The target is a putative invertase inhibitor from Proteaceae.

Target sequence: MERVLTHIVDADIINDTCQKTTQGDKNVHLDFCVKVLGEDPKSHIADLQGLGIIPLNLIKSNATNIGSRIRQLLNDQTVAPDVKKGLQACQKTYSNASSNIKEAIGAFNSKDYNTANVKVSAVMDASSNCEDGFKGLKSPLTAEKNSFFQLIAIALAITKMV

Starting nanobody binder, numbered sequentially along the chain: QVQLQESGGGLVQAGGSLRLSCAASGSTDNILTMGWYRQAPGKQRELVAVIGRVGTAYADSVKGRFTISRDNAKNTVYLQMDSLRPEDTAVYYCNALALGKILRRYWGQGTQVTVSS

Structure prediction before any mutation:
Amino acid sequence: MERVLTHIVDADIINDTCQKTTQGDKNVHLDFCVKVLGEDPKSHIADLQGLGIIPLNLIKSNATNIGSRIRQLLNDQTVAPDVKKGLQACQKTYSNASSNIKEAIGAFNSKDYNTANVKVSAVMDASSNCEDGFKGLKSPLTAEKNSFFQLIAIALAITKMV
Amino acid sequence: QVQLQESGGGLVQAGGSLRLSCAASGSTDNILTMGWYRQAPGKQRELVAVIGRVGTAYADSVKGRFTISRDNAKNTVYLQMDSLRPEDTAVYYCNALALGKILRRYWGQGTQVTVSS
């Protein structure tokens, strides 16, 4: 019974969303979640659906940035050839991630949360497969991947809360 | 802790303009966004405008008439209110959203804006 909490304190939807997300996924840090959602001015007018658009847009831009990072590393003469081979395999993954995220955003806006969840899950799976390609090597994308996976986890959690 | 001080409210005729200011003091390093809410008599408090590092957002009822801006050096936000209407009459509250372990909202005491026909 949650009625006492709702009339005494208007619970911040961002704090509630992030607490539920971190309860469901220990790899999502609470401070990361609240900062990412809270720094966007649109979060002030968002219901839960509007809040879900924020991580989807960030996934889209981060996939583009990771793709650019891969291209930069492929042109870097100090990067070992077996690392470059892994990076070449990942290059298409992050290009396809942008397409899947555009579809997820469209589905989410149409309230087709199952399709949005499926498309975002496909991005996570492809990114994980890309990182698996570095086994035995130190991945040059670990920091970018950690932020990317947290954004995906937040988006997936929100698709199940709506 | 964050303290917010509003100024610039008053009485104005319809079609006129006002500029509200909100200065933030205290532990301001973790402020993510600042903005304005308003509350008319008998109504719920509603968002007017908000500004952060990544942009701005406006309520539909004020788009094209109100402009929020920020002076980061002074930790101050401004609300330029043009083409004022009687339905803009409200107490205007400054709001700051600050990052700690969780998000905290801070409110000013409010400034009255009255638009006469």

All structures and binding effects here are model predictions, and experiments might show otherwise.

## R105H in CDR3

Predicted binding to the target, given R105H, rises. The binder's Arg105 hydrogen-bonds to target His44, whereas the shorter His105 bonds to target Asp10, which may be a more comfortable pairing. Elsewhere, binder Val54 gains contact with target Glu39, and binder Leu99 moves from target Lys35 to Val34. This variant becomes the working design.

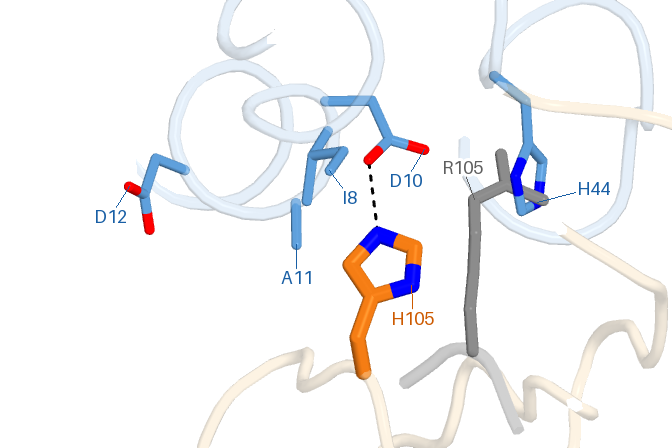
R105H beside target Asp10 and His44, with the old side chain in gray, the new one in orange and target residues in blue. Dashes in these pictures mark polar contacts in a single prediction; the description keeps to bonds found in a majority of the models.

## R53Y in CDR2

In the presence of R53Y, modelled binding appears unaffected. The binder's Arg53 forms a salt bridge with target Glu39, which Tyr53 only grazes. The charge pair seems to be worth little overall, perhaps because the target's nearby Lys35 repels the arginine, or because water competes for both charges. The working design keeps Arg53.

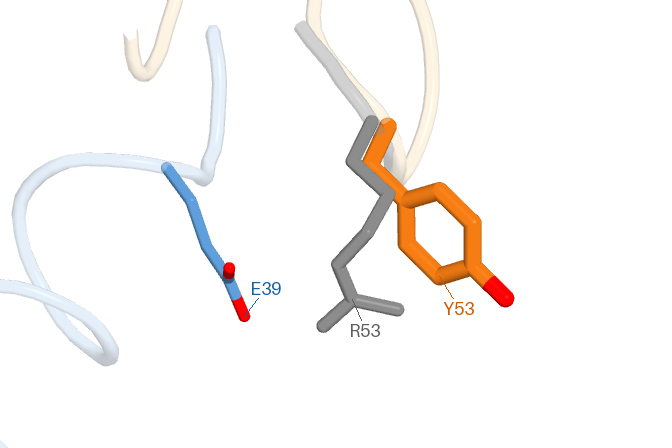
R53Y beside target Glu39.

## R53P in CDR2

The R53P variant is predicted to be a worse binder than the working design. Pro53 rests against target Glu39 without a salt bridge, and binder Val54 loses contact with that glutamate. Since tyrosine gives up the same salt bridge at no apparent cost, the likelier cause is proline's restriction of the loop backbone. Arg53 stays.

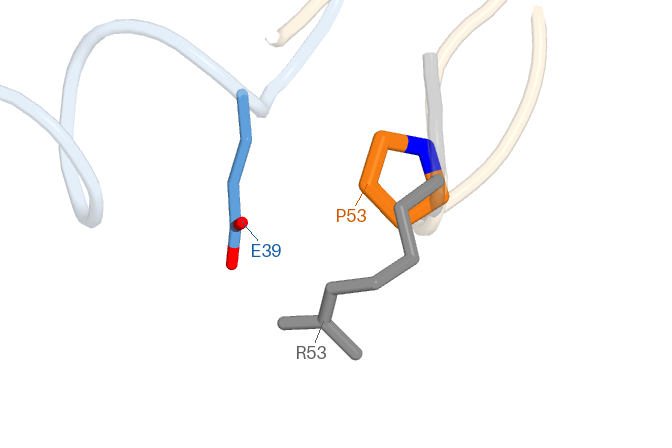
R53P beside target Glu39.

## L103I in CDR3

With L103I, computed binding stays level. Like leucine, the binder's Ile103 lies against target Ile14 and hydrogen-bonds through its backbone to Asn15, and it also reaches Asp12 and Val34. Binder His105 switches its hydrogen bond from target Asp10 to Asp12, while Val54 leaves target Glu39 and Leu99 regains Lys35. Either aliphatic isomer seems to suit this nonpolar patch, and Leu103 is retained.

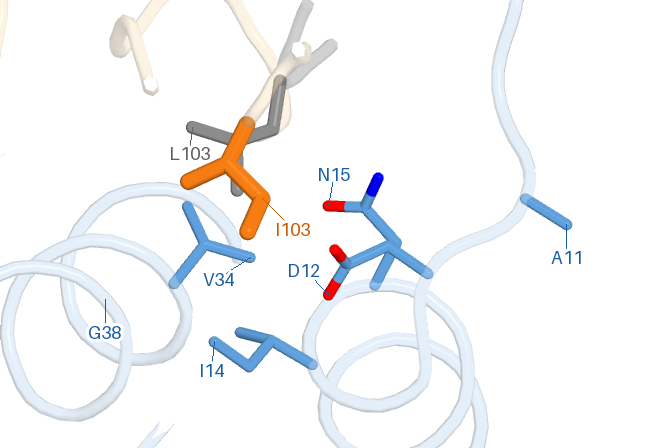
L103I among target Asp12, Ile14, Asn15 and Val34.

## L103H in CDR3

In the presence of L103H, predicted binding appears diminished. The binder's His103 hydrogen-bonds to target Asp12 and Asn15 and touches Ile14 and Val34. The His105 bond to target Asp10 and the Val54 contact with target Glu39 disappear, but they also do so with isoleucine. The cost more plausibly comes from pressing a polar ring against nonpolar side chains, and the replacement is set aside.

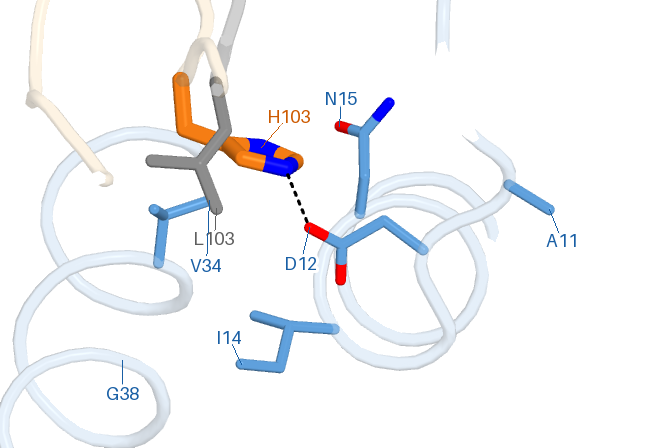
L103H among target Asp12, Ile14, Asn15 and Val34.

## T33N/N95S in CDR1 and CDR3

The T33N/N95S variant looks, by prediction, like a worse binder than the working design. Binder Asn33 preserves threonine's hydrogen bond to target His44 and adds one to the Gly38 backbone, but gives up the packing against Glu39. Binder Asn95 only brushes target His44, and Ser95 has no lasting partner. Either replacement could be responsible, and neither is kept.

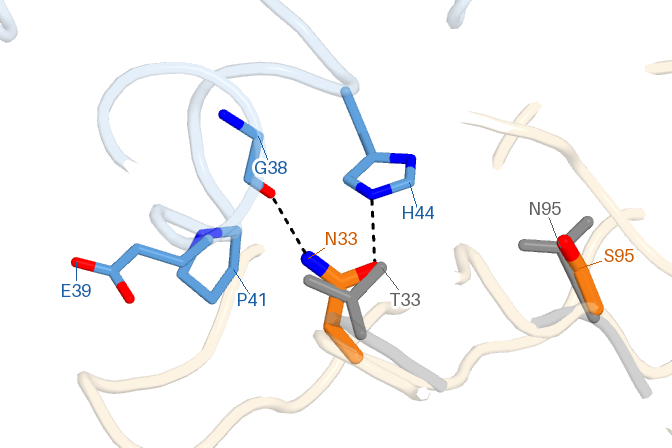
T33N/N95S near target Gly38, Glu39 and His44.

## G52L in CDR2

Modelled binding, given G52L, drops sharply. The binder's Gly52 scarcely meets target Glu39 and Pro41, and Leu52 presses against both. However, binder Thr33 loses its Glu39 contact and its hydrogen bond to target His44, and binder Leu32 leaves target Gly38. A new bond from binder His105 to the target's Val9 backbone does not compensate. The added bulk probably pries CDR1 off the target, so Gly52 remains.

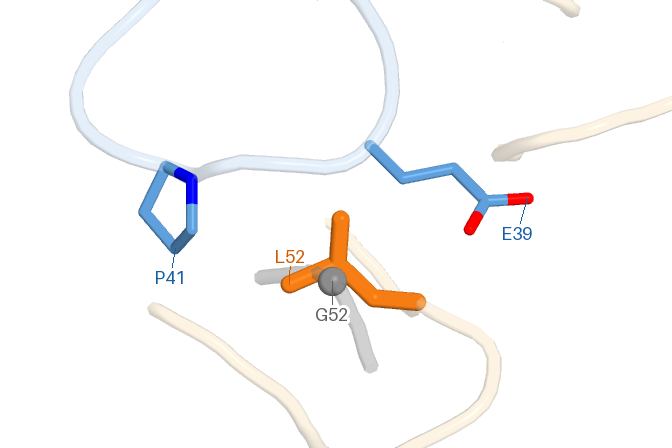
G52L beside target Glu39 and Pro41.

## I102L/L103V in CDR3

In the presence of I102L/L103V, computed binding appears enhanced. Where binder Ile102 contacts only target Asn15, Leu102 extends to Gln19 and Leu30 as well. Binder Val103 keeps the Ile14 contact and the backbone bond to Asn15, and adds target Val34. Binder Leu99 regains target Lys35, while the His105 bond to Asp10 and the Val54 contact with Glu39 lapse.

Broader nonpolar coverage of the target's helices is a reasonable explanation, though the credit cannot be divided between the replacements. Both enter the working design.

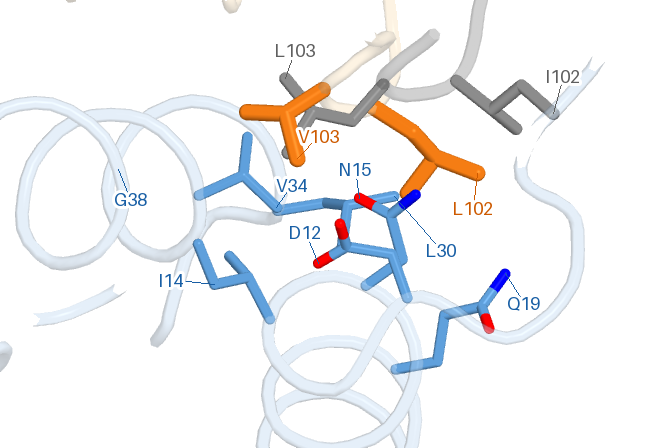
I102L/L103V against target Ile14, Asn15, Gln19, Leu30 and Val34.

## V54H/V103M in CDR2 and CDR3

The V54H/V103M variant is expected to be a far worse binder than the working design. Binder Val54 sits against target Asp40, whereas His54 leaves it and merely skims Glu39. Binder Met103 retains valine's contacts and stretches to target Gly38. The binder also loses the Arg53 salt bridge and a hydrogen bond from framework Tyr37 to target His44. Either larger side chain might unsettle the fit, and both valines stay.

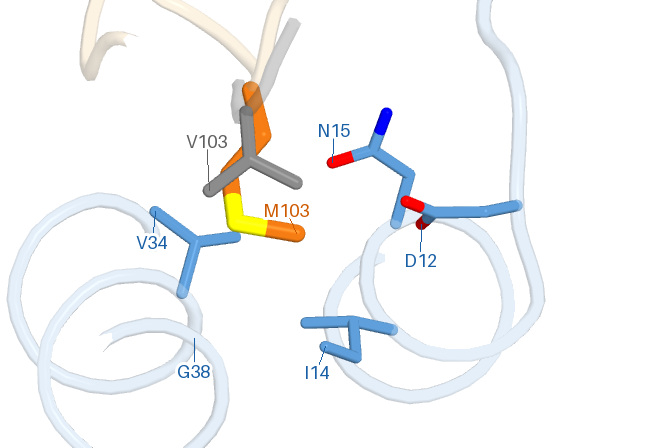
V103M among target Ile14, Asn15, Val34 and Gly38.

## L97Q in CDR3

Given L97Q, predicted binding falls steeply. The binder's Leu97 covers target Gly38, where the absence of a side chain leaves the helix surface open to close packing. Gln97 instead hydrogen-bonds to that glycine's backbone and touches target His44. An amide must shed water to sit here, and the new bond probably repays neither that cost nor the lost nonpolar cover. Leu97 is kept.

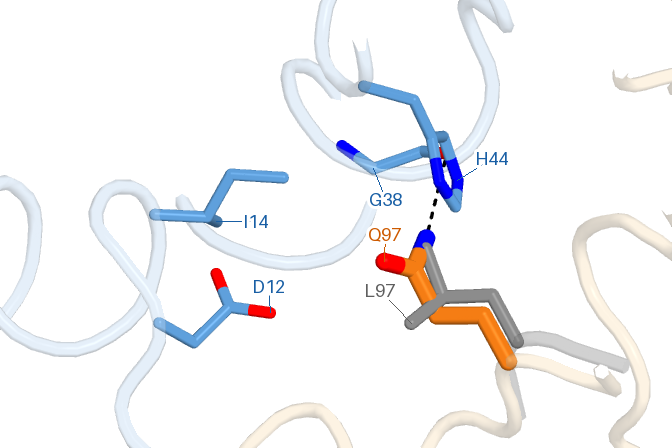
L97Q near target Gly38 and His44.

## A57L in CDR2

In the presence of A57L, modelled binding appears stronger. The binder's Ala57 contacts target Pro41 and Lys42, while Leu57 holds Pro41 and exchanges the lysine for Ile45. The longer side chain likely buries more of this hydrophobic surface, enough to outweigh binder Leu99 slipping off target Lys35. Leu57 joins the working design.

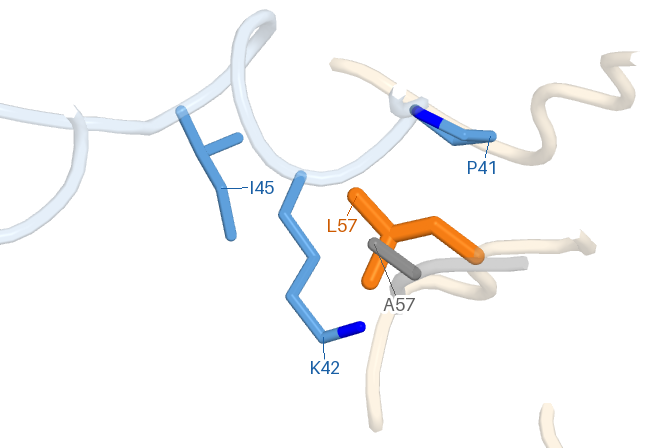
A57L beside target Pro41, Lys42 and Ile45.

## N95H/H105K in CDR3

The N95H/H105K variant looks like a weaker binder than the working design in the prediction. Binder His95, like asparagine, hardly reaches target His44. Binder His105 by now nestles against target Asp10 and Ala11, but Lys105 leaves both and only brushes Val9, forming no salt bridge despite its charge. Binder Thr33 also loses a contact with target Pro41, although Val54 and Leu99 regain Glu39 and Lys35. The lost ring packing may matter, but the two effects cannot be separated, and the pair is dropped.

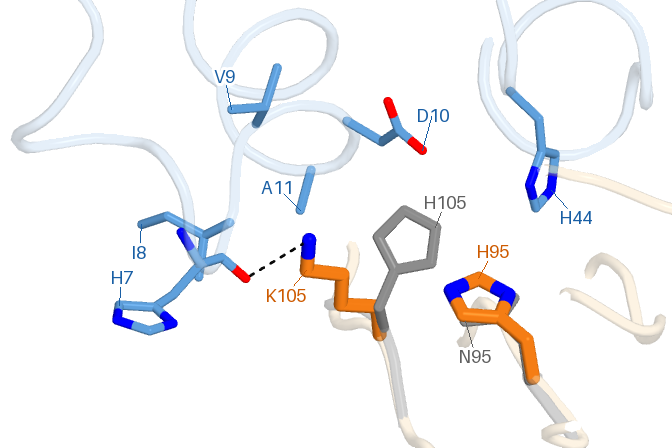
N95H/H105K near target Val9, Asp10, Ala11 and His44.

## T33W in CDR1

Computed binding, given T33W, drops markedly. The binder's Thr33 fits against target Glu39 and Pro41 while hydrogen-bonding to His44. Trp33 gives up these interactions, bonding to the Gly38 backbone and leaning on His44, which binder Tyr37 now also lies against. The binder shifts on the target, suggesting that the indole is too large for the space. Thr33 stays.

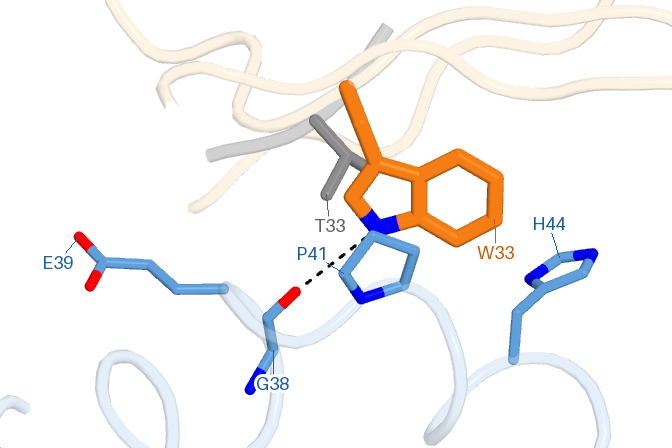
T33W among target Gly38, Glu39, Pro41 and His44.

## H105E in CDR3

In the presence of H105E, predicted binding appears reduced. Binder Glu105 abandons target Asp10 and Ala11 for Val9. Other binder contacts rearrange: Leu97 moves from target Gly38 to His44, Leu32 loses Lys35, Thr33 loses Pro41 and Val54 gains Glu39. Repulsion from the target's Asp10 is plausible, although histidine's advantage over arginine suggests that shape matters as well as charge. His105 is retained.

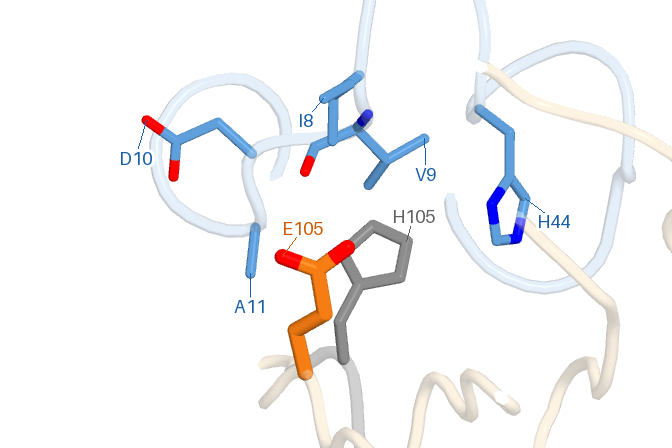
H105E beside target Val9, Asp10 and Ala11.

## L102Y in CDR3

The L102Y variant is predicted to bind neither better nor worse than the working design. Binder Tyr102 keeps leucine's contacts with target Asn15 and Leu30 but loses Gln19. The position evidently has room for an aromatic ring, and the glutamine contact seems dispensable. Leu102 remains.

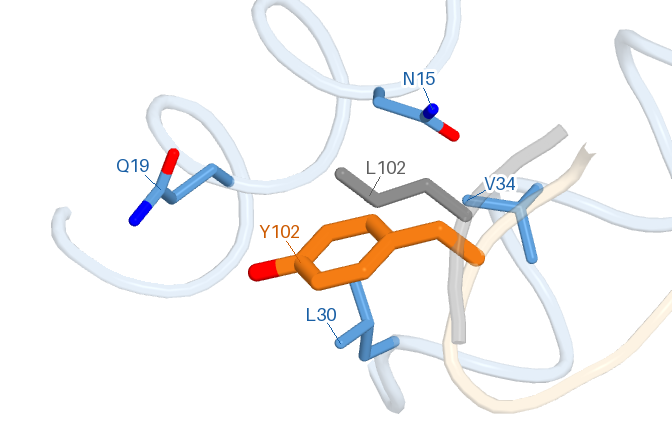
L102Y against target Asn15, Gln19 and Leu30.

## L99M/H105Q in CDR3

With L99M/H105Q, modelled binding holds steady. Binder Met99 adds target Asp31 and Lys35 to leucine's Val34 contact. Binder Gln105 leaves target Asp10 and Ala11 to lie against Val9 and hydrogen-bond to its backbone, to which binder Tyr37 also bonds. Binder Val54 gains target Glu39, and Thr33 loses Pro41. The replacements may each be neutral or may offset one another, and the working design is unchanged.

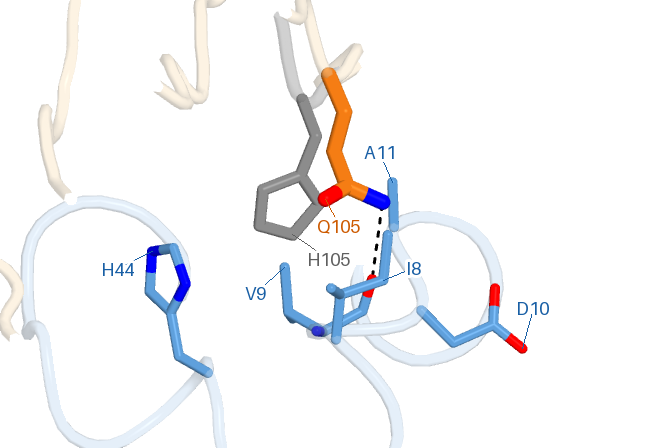
H105Q beside target Val9, Asp10 and Ala11.

## The resulting design

The best design carries A57L/I102L/L103V/R105H. It is predicted to bind far better than the starting nanobody, and its interface is modelled with confidence.

Final sequence: QVQLQESGGGLVQAGGSLRLSCAASGSTDNILTMGWYRQAPGKQRELVAVIGRVGTLYADSVKGRFTISRDNAKNTVYLQMDSLRPEDTAVYYCNALALGKLVRHYWGQGTQVTVSS

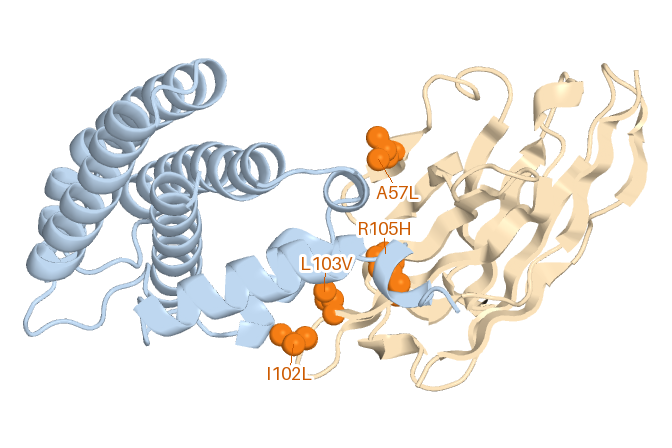
The whole final complex, with the target in pale blue, the binder in pale orange and the side chains that differ from the start as orange spheres.

On the target's stretch from Gly38 to Ile45, the predictions favor close, largely nonpolar packing. Binder Leu97 covers Gly38, Leu57 spans Pro41 and Ile45, and Leu32, Leu47, Val50 and Val54 fill in around them. The compact Thr33 and framework Tyr37 supply hydrogen bonds to target His44. Binder position 52 does better as glycine than as leucine, while the Arg53 salt bridge to target Glu39 appears optional.

Across the target's Ile14, Asn15, Leu30 and Val34, the predictions favor hydrophobic CDR3 residues: Leu99, leucine or tyrosine at 102, and a branched aliphatic residue at 103, whose backbone bonds to Asn15. Beside target Asp10 and Ala11, binder position 105 is better served by histidine than by arginine or glutamate.

The predictions disfavor bulk at binder positions 33 and 52, proline at 53, and polar side chains at 97 and 103. Glutamine at 97 and histidine at 103 both make new hydrogen bonds yet weaken computed binding, so the nonpolar patches of this target appear best met with nonpolar side chains that fit without displacing their neighbors.